Researcher: The target is shikimate kinase from Alphaproteobacteria, possibly just one domain of it: MSESPQPKRRRPPRRAASRTTERPVDRPNDRAAPRPDLILPPRVENAREPTIVLVGLMGVGKTTIGRRLAARLRLGFVDTDREIERASGMSIPEIFARFGEAHFRDGERRVIRRLLQGRRVVLATGGGAFMDEETRALILARATAVWLDADLDVLAERVSRRQGTRPLLTGADPRTVLGELAAVRNPIYALAPVHVRSEPLPHEATVTAILKAMRR

The starting design is a 63-residue minibinder: MTEEEKTEAAVERAKEIIKYIREHEPGSETQQLLVSFLEKALEAGAEYEEYKPLLGFFNLLHQ

Backbone model:
Amino acid sequence: MSESPQPKRRRPPRRAASRTTERPVDRPNDRAAPRPDLILPPRVENAREPTIVLVGLMGVGKTTIGRRLAARLRLGFVDTDREIERASGMSIPEIFARFGEAHFRDGERRVIRRLLQGRRVVLATGGGAFMDEETRALILARATAVWLDADLDVLAERVSRRQGTRPLLTGADPRTVLGELAAVRNPIYALAPVHVRSEPLPHEATVTAILKAMRR
Amino acid sequence: MTEEEKTEAAVERAKEIIKYIREHEPGSETQQLLVSFLEKALEAGAEYEEYKPLLGFFNLLHQ
Repeated sequence: MSESPQPKRRRPPRRAASRTTERPVDRPNDRAAPRPDLILPPRVENAREPTIVLVGLMGVGKTTIGRRLAARLRLGFVDTDREIERASGMSIPEIFARFGEAHFRDGERRVIRRLLQGRRVVLATGGGAFMDEETRALILARATAVWLDADLDVLAERVSRRQGTRPLLTGADPRTVLGELAAVRNPIYALAPVHVRSEPLPHEATVTAILKAMRR
Repeated sequence: MTEEEKTEAAVERAKEIIKYIREHEPGSETQQLLVSFLEKALEAGAEYEEYKPLLGFFNLLHQ
């Protein structure tokens, strides 16, 4: 039995209860988010339904799984790396080169903070976002963090096929670099309240596992 | 817009950004770095292409 947070009594759905009304029967183009529904008497004041944030190493499938999870829940999906690139007009490697990692992390945290203040979505984060203590504290306070974990052999295989998109593996054995990264990062990802194993396939099984784990 | 017009607009935007940061976020190290880069570009008489990534970084911080 999972326990919801106990915000002691909030009268109305500030943003929470009323804006989470169910969508009508699906139709093409029926995507407008209605105003909070005040027509029917409230059935029960429910716990907040926080944004879901996927964390984990590169190659574990955060974007693919996140998009499918969002579709299943009828939520929007946001990839924070994509948002960072859109807002800045630069690629992430360019931001690193010009401003350095520490200042990139400050920008990343600001983007995540703003996303967590808005409408409920599923967020996929870059592998390093949860490593920043302030960003981690924000996510843990405002969202449901889900750690997607996968075998290092699987990650190394996927990363080997996609080298060149992230400044991680230059000339080194991918399995060794990922193992060292996992040793540092996995203890921190483990602070997420929900842990799910990301299997190579099928992705829908991983989505189902996330939904099951969050209901506990 | 011509390149000179883009540069003029970027210079004015850079000055606005510097003033904004000094008034609202004087203790932020990231904002101070951005101010330093903008001031160096202004002192150097930089053209639009030098400002563009700096303005983009400001957008990242304040979207």

How does it sit on the target?

Modeller: The structures and binding effects here all come from computational prediction, with nothing measured at the bench. The binder's second and third helices lie against a mostly helical patch of the target. On helix 2, Thr30 hydrogen-bonds to target His103 and Asp106, Leu33 rests against His103, and Phe37 against Phe99. In the preceding loop, Glu25 forms a salt bridge with target Arg110.

On helix 3, Pro53 meets target Met90 and Arg98, Leu54 meets Phe99, and Phe57 lies among Met90, Ile95, Phe99 and His103. Binder Leu60 sits against Ile84, Ser88 and Gly107, and Leu61 against Arg110.

Researcher: If the binder carries E29R, does its binding get stronger?

Modeller: No, it is predicted to weaken sharply. Binder Glu29, on helix 2, only grazes target His103, yet with arginine there is no reliable bound pose. Reversing the charge near an arginine-rich surface may be unfavorable, though that faint contact cannot explain so large an effect. The starting design remains the current lead.

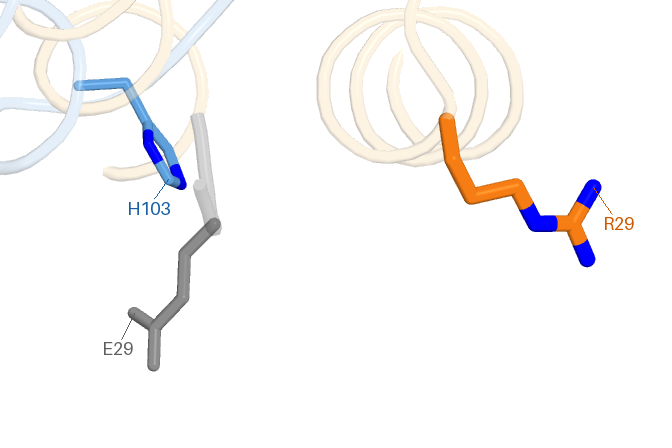
E29R overlaid on the starting pose near target His103, with the old side chain gray, the new one orange and target residues blue. Here and below, any dashes link polar atoms that lie close in one sampled model; the text follows the consensus of the predictions, so the two can differ.

Researcher: Can the L33K variant out-bind the current lead?

Modeller: No, it falls short in the prediction. Lysine still reaches target His103, as binder Leu33 does, but it puts a charge where there was a compact hydrocarbon. That probably makes a poorer partner for the histidine ring.

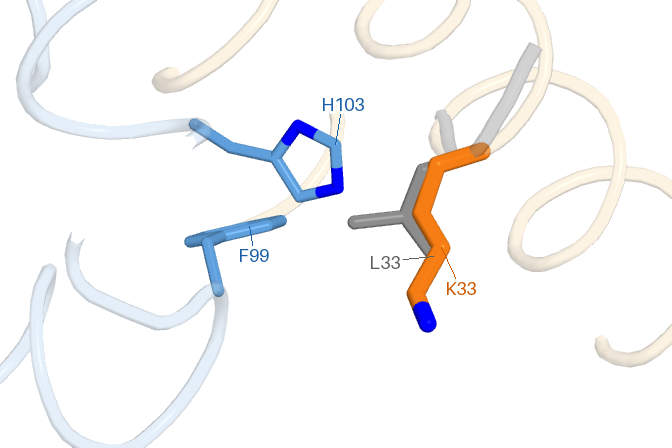
L33K beside target Phe99 and His103.

Researcher: Is the L60G variant worth synthesizing for tighter binding?

Modeller: No, it is expected to bind far worse. Glycine removes the side chain that lies against target Ile84, Ser88 and Gly107, and no credible complex emerges. The lost packing is a likely cause, and glycine's flexibility may also loosen helix 3.

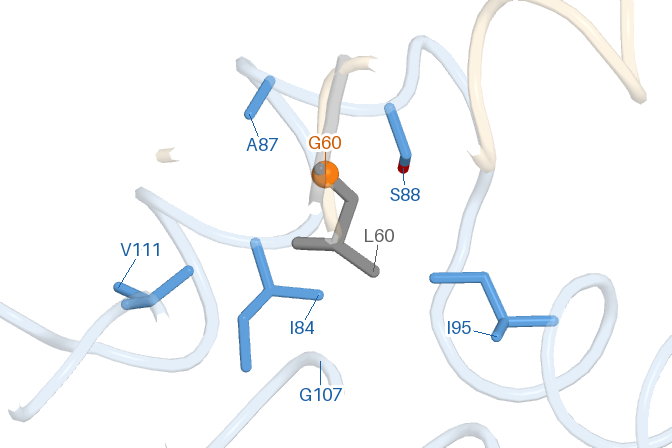
L60G overlaid on the starting pose among target Ile84, Ser88 and Gly107.

Researcher: Is the interaction likely to be reinforced by Q63N?

Modeller: Yes, the prediction has it reinforced. Gln63, the binder's last residue, only brushes target Ala87 and Arg114, whereas the shorter asparagine variant makes a backbone hydrogen bond to Arg114. The pose also shifts: binder Asn59 now hydrogen-bonds to the backbone of target Ala87, and binder Leu60 reaches Val111. The gain may come from this reseating of the whole helix end. Q63N is carried forward as the current lead.

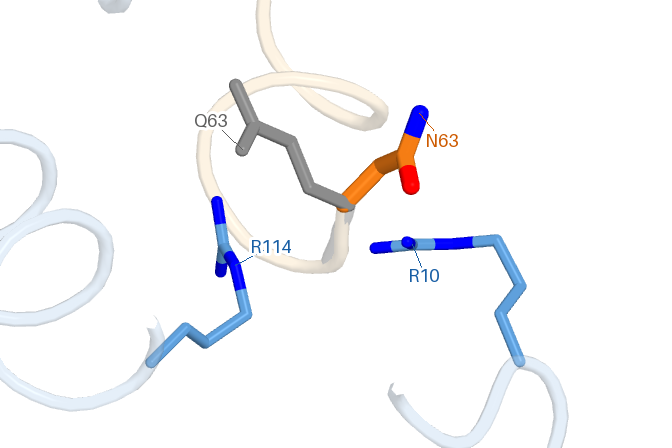
Q63N near target Arg10 and Arg114, with the earlier binder overlaid on the variant's pose.

Researcher: If the binder also carries L33Y, does it hold the target more tightly?

Modeller: No, the modelled binding weakens. Tyrosine keeps leucine's contact with target His103 and adds Phe99. Elsewhere, however, binder Glu25 loses its salt bridge to Arg110 and binder Leu60 loses Val111. In this setting, fitting the larger ring seems to cost more than it brings.

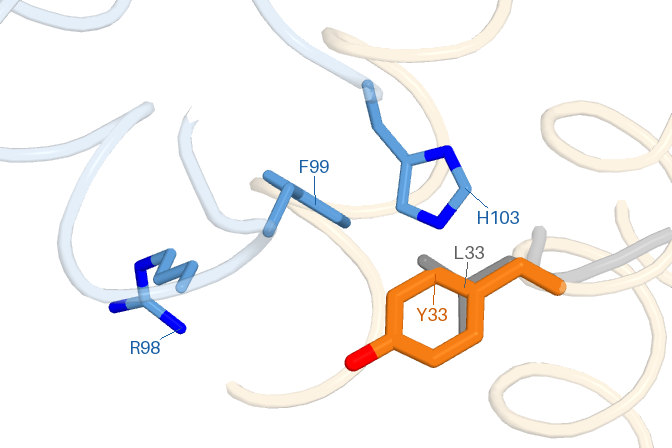
L33Y beside target Arg98, Phe99 and His103.

Researcher: Can E25L/G56V/F57K/L60Y out-bind the current lead?

Modeller: No, it falls far short, with no dependable pose predicted. The binder gives up the charge that pairs Glu25 with target Arg110, adds bulk at Gly56 close to Ala87, Ser88 and Met90, puts a charge into Phe57's largely hydrophobic site, and enlarges Leu60. Any of these could hurt, and this step cannot separate them.

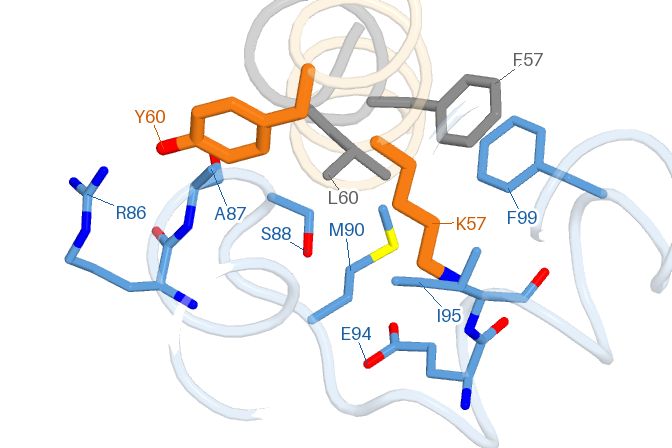
L60Y and F57K overlaid on the lead's pose near target Ser88, Met90, Ile95 and Phe99.

Researcher: Would A14S be worth making if I want tighter binding?

Modeller: No, its predicted binding is much worse, with no convincing pose. Binder Ala14 is on helix 1 and has no steady contact with the target, so the contacts don't explain this. Serine is more polar and less helix-friendly, and might unsettle the binder's own fold.

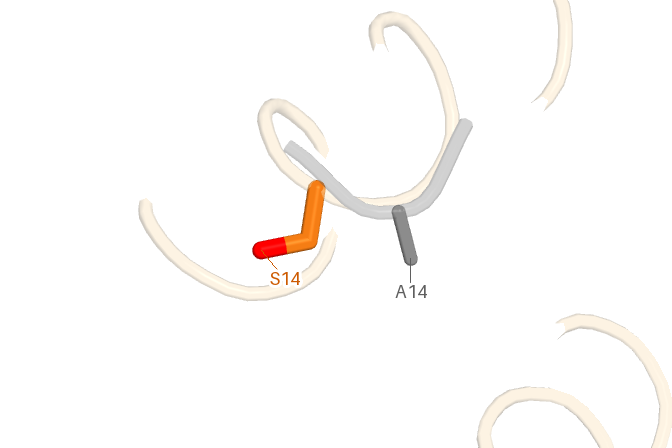
A14S overlaid on the lead's pose, with no target residue close enough to show.

Researcher: Is F57L likely to strengthen the interaction?

Modeller: No, it is predicted to undermine it severely. Binder Phe57 spans target Met90, Ile95, Phe99 and His103, and with leucine the binder finds no trustworthy placement. Hydrophobicity alone appears insufficient: the site probably needs the reach and flat face of the ring.

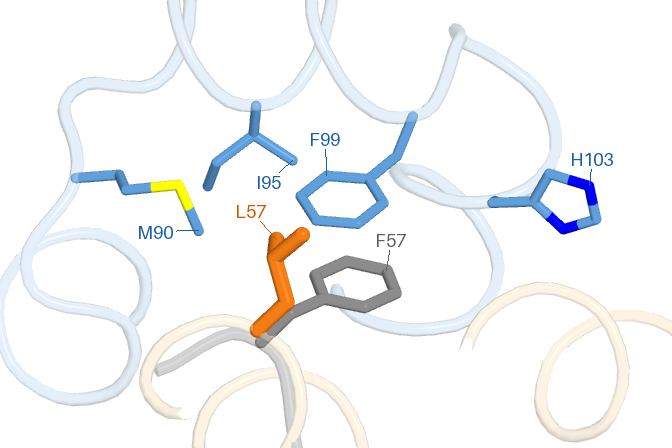
F57L overlaid on the lead's pose among target Met90, Ile95, Phe99 and His103.

Researcher: If the binder carries L60Y alone, does binding get stronger?

Modeller: No, it is computed to become much weaker. Like binder Leu60, tyrosine touches target Ile84, Ser88, Gly107 and Val111. It also reaches Phe104 and Glu108 and hydrogen-bonds to their backbones, but the lead's backbone hydrogen bond from this position to Arg114 is gone. The long, polar-tipped ring may fit awkwardly despite touching more of the target.

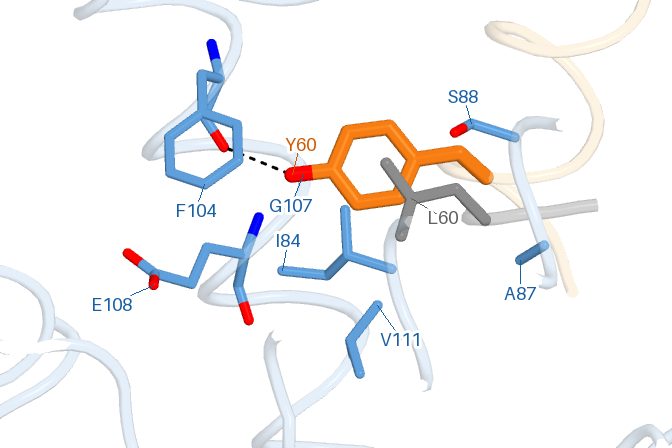
L60Y among target Ile84, Ser88, Phe104, Gly107, Glu108 and Val111.

Researcher: Can Y20L/T30F/F58E/N63Y beat the current lead?

Modeller: No, it is predicted to trail badly, without a reliable pose. Phenylalanine cannot make binder Thr30's side-chain hydrogen bonding to target His103 and Asp106, and tyrosine replaces the Asn63 that bonds to Arg114. Binder Tyr20 and Phe58 have no steady target contacts, but may support the fold. No single substitution can be blamed.

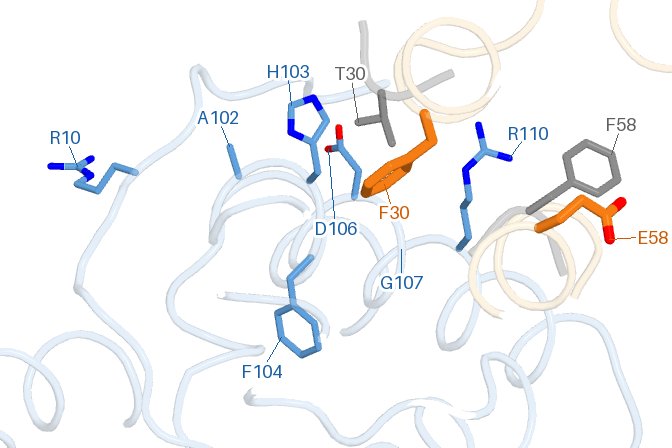
T30F and F58E with target His103, Asp106 and Arg110.

Researcher: Is the F37L variant worth synthesizing for a tighter grip?

Modeller: Probably not, as predicted binding looks about the same. Leucine rests against target Phe99 just as binder Phe37 does, which suggests this contact needs no aromatic ring. The current lead keeps Phe37.

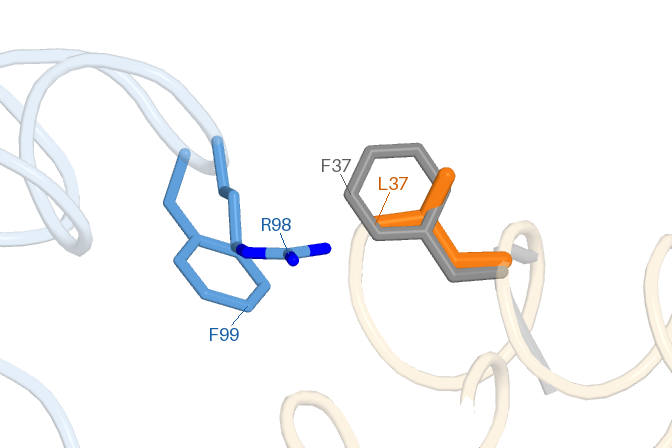
F37L beside target Arg98 and Phe99.

Researcher: Is the interaction likely to be reinforced by P53V?

Modeller: No, it is expected to be badly undermined. Binder Pro53 sits against target Met90 and Arg98, and valine leaves no well-defined complex. Proline's compact ring and fixed backbone may shape this early part of helix 3 in a way that branched valine cannot.

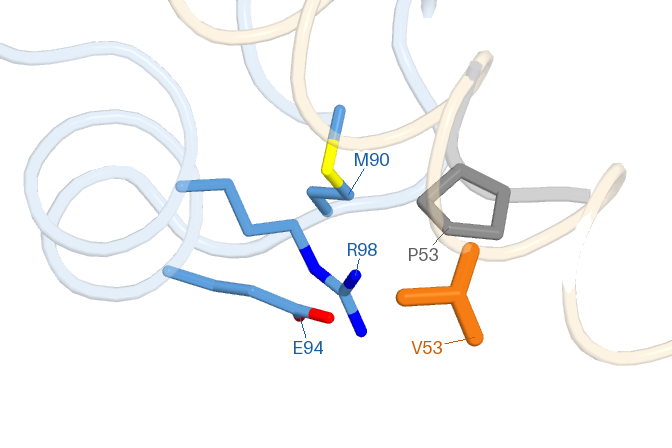
P53V overlaid on the lead's pose near target Met90, Glu94 and Arg98.

Researcher: With T30Q/P53Y/G56Y/N63T, would binding get stronger?

Modeller: No, it would weaken greatly according to the prediction, which gives no credible pose. Large rings replace binder Pro53 and Gly56 near target Met90, where they could crowd the interface. The substitutions at Thr30 and Asn63 may also disturb hydrogen bonds to target His103, Asp106 and Arg114. Their separate effects are unknown.

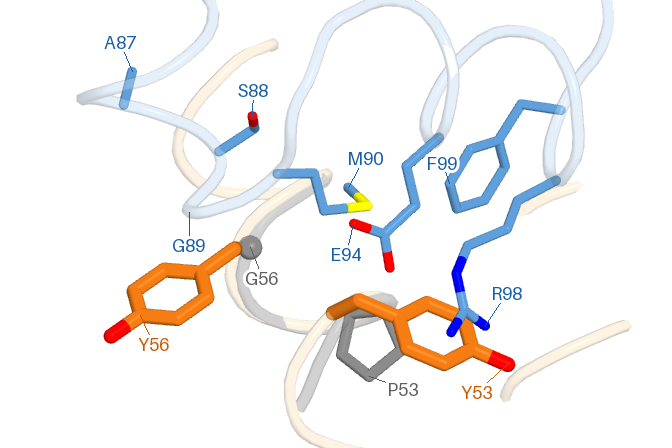
P53Y and G56Y overlaid on the lead's pose near target Ala87, Ser88, Met90 and Arg98.

Researcher: Can the L60T variant out-bind the current lead?

Modeller: No, it falls far short in the model, and no dependable pose remains. Threonine is shorter and more polar than binder Leu60, and probably cannot fill the space between target Ile84, Ser88, Gly107 and Val111. Together with glycine and tyrosine, it points to a site particular about size and shape.

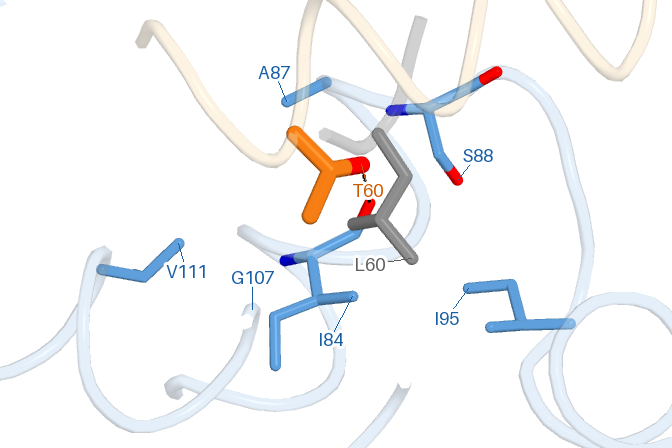
L60T overlaid on the lead's pose among target Ile84, Ser88, Gly107 and Val111.

Researcher: Is E29K/L33F/P53S/L60F worth synthesizing for tighter binding?

Modeller: No, it is predicted to bind much worse. Binder Lys29 grazes target His103 as the glutamate does, and Phe33 adds Phe99 to its His103 contact. Binder Ser53 keeps Met90 and Arg98 and gains a hydrogen bond to Arg98. Binder Phe60 extends to Ile95, Phe104 and Glu108, but loses the backbone bond to Arg114, and the pose shifts. The resemblance to L60Y makes the ring at position 60 a suspect, though this step does not isolate it.

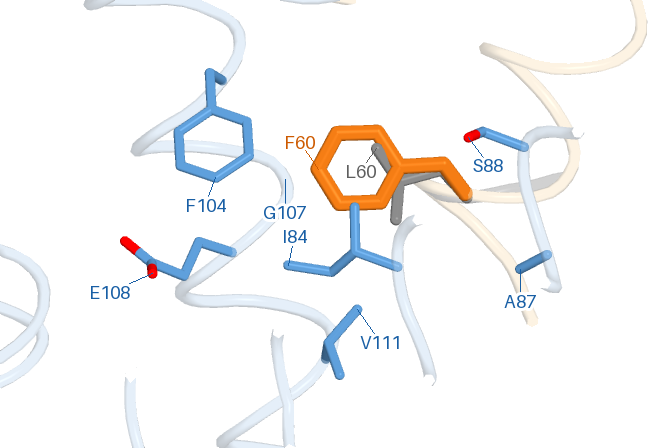
L60F among target Ile84, Phe104, Gly107, Glu108 and Val111.

Researcher: Is H24I/Q31M/F58Y/H62Y likely to reinforce the interaction?

Modeller: No, the prediction leaves it about as it is. Binder positions 24 and 58 make no steady target contact before or after. Position 31 still just skims target Arg110, and position 62 Arg110 and Arg114. These peripheral sites seem to tolerate the changes together, and none is carried forward.

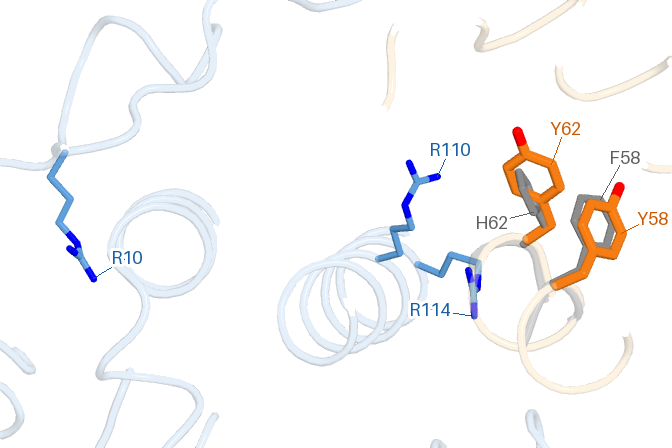
H62Y and F58Y with target Arg10, Arg110 and Arg114.

Researcher: If the binder carries H24N/Q31A/L33Y/F37K, does its binding get stronger?

Modeller: Yes, it is predicted to get stronger, and this becomes the current lead. Binder position 24 still has no steady target contact, and Ala31 drops glutamine's faint touch on Arg110. Tyr33 covers target Phe99 as well as His103, while Lys37 keeps the Phe99 contact, plausibly through its hydrocarbon stem. Binder Ser28 gains a hydrogen bond to Arg110.

L33Y alone lowers predicted binding, so its effect may depend on its neighbors. Replacing Phe37 could make room for the tyrosine, but no substitution can be credited individually.

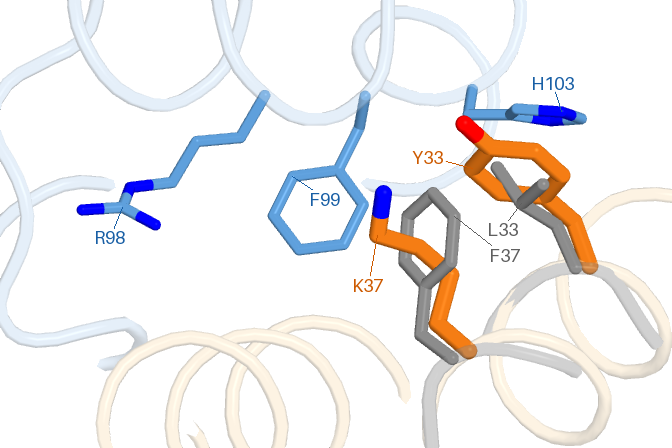
L33Y and F37K beside target Arg98, Phe99 and His103.

Researcher: Which design comes out best overall?

Modeller: The one carrying H24N/Q31A/L33Y/F37K/Q63N, which has a confidently modelled interface and far better predicted binding than the start.

Its sequence is: MTEEEKTEAAVERAKEIIKYIRENEPGSETAQYLVSKLEKALEAGAEYEEYKPLLGFFNLLHN

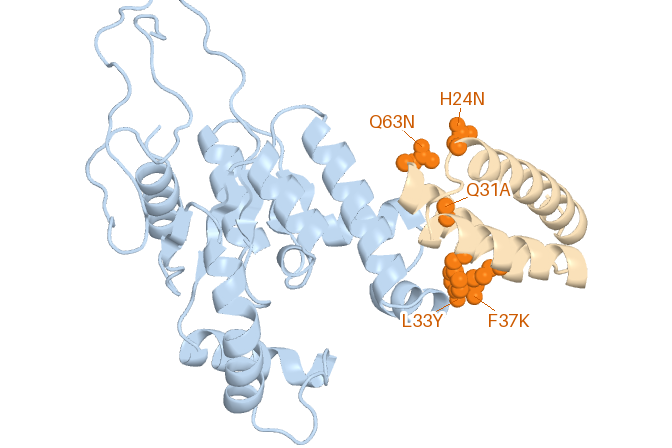
The whole final complex, with the target pale blue, the binder pale orange and side chains that differ from the start as orange spheres.

Researcher: So what does this target want from a binder?

Modeller: The predictions favor a closely fitted hydrophobic face on helix 3. That means aromatic Phe57 against target Ile95, Phe99 and His103, medium-sized Leu60 against Ile84, Ser88 and Gly107, and compact Pro53 against Met90 and Arg98. Binder Leu54 and Leu61 add packing on Phe99 and Arg110.

Polar contacts surround that face, though none is tested in isolation. Binder Glu25 and Ser28 engage target Arg110, Thr30 bonds to His103 and Asp106, and Asn59 to the backbone of Ala87. Asparagine is favored at binder position 63, although in the final model the backbone bonds to target Arg114 come from Leu60 and Leu61. Position 37 is more permissive, and tyrosine at 33 is favored only alongside other substitutions.

The predictions argue against shrinking Phe57, making Leu60 smaller or aromatic, or placing valine at binder position 53, arginine at 29, lysine at 33 or serine at 14, even though that last position lies away from the target. Extra contacts help little when they come at the expense of the existing fit.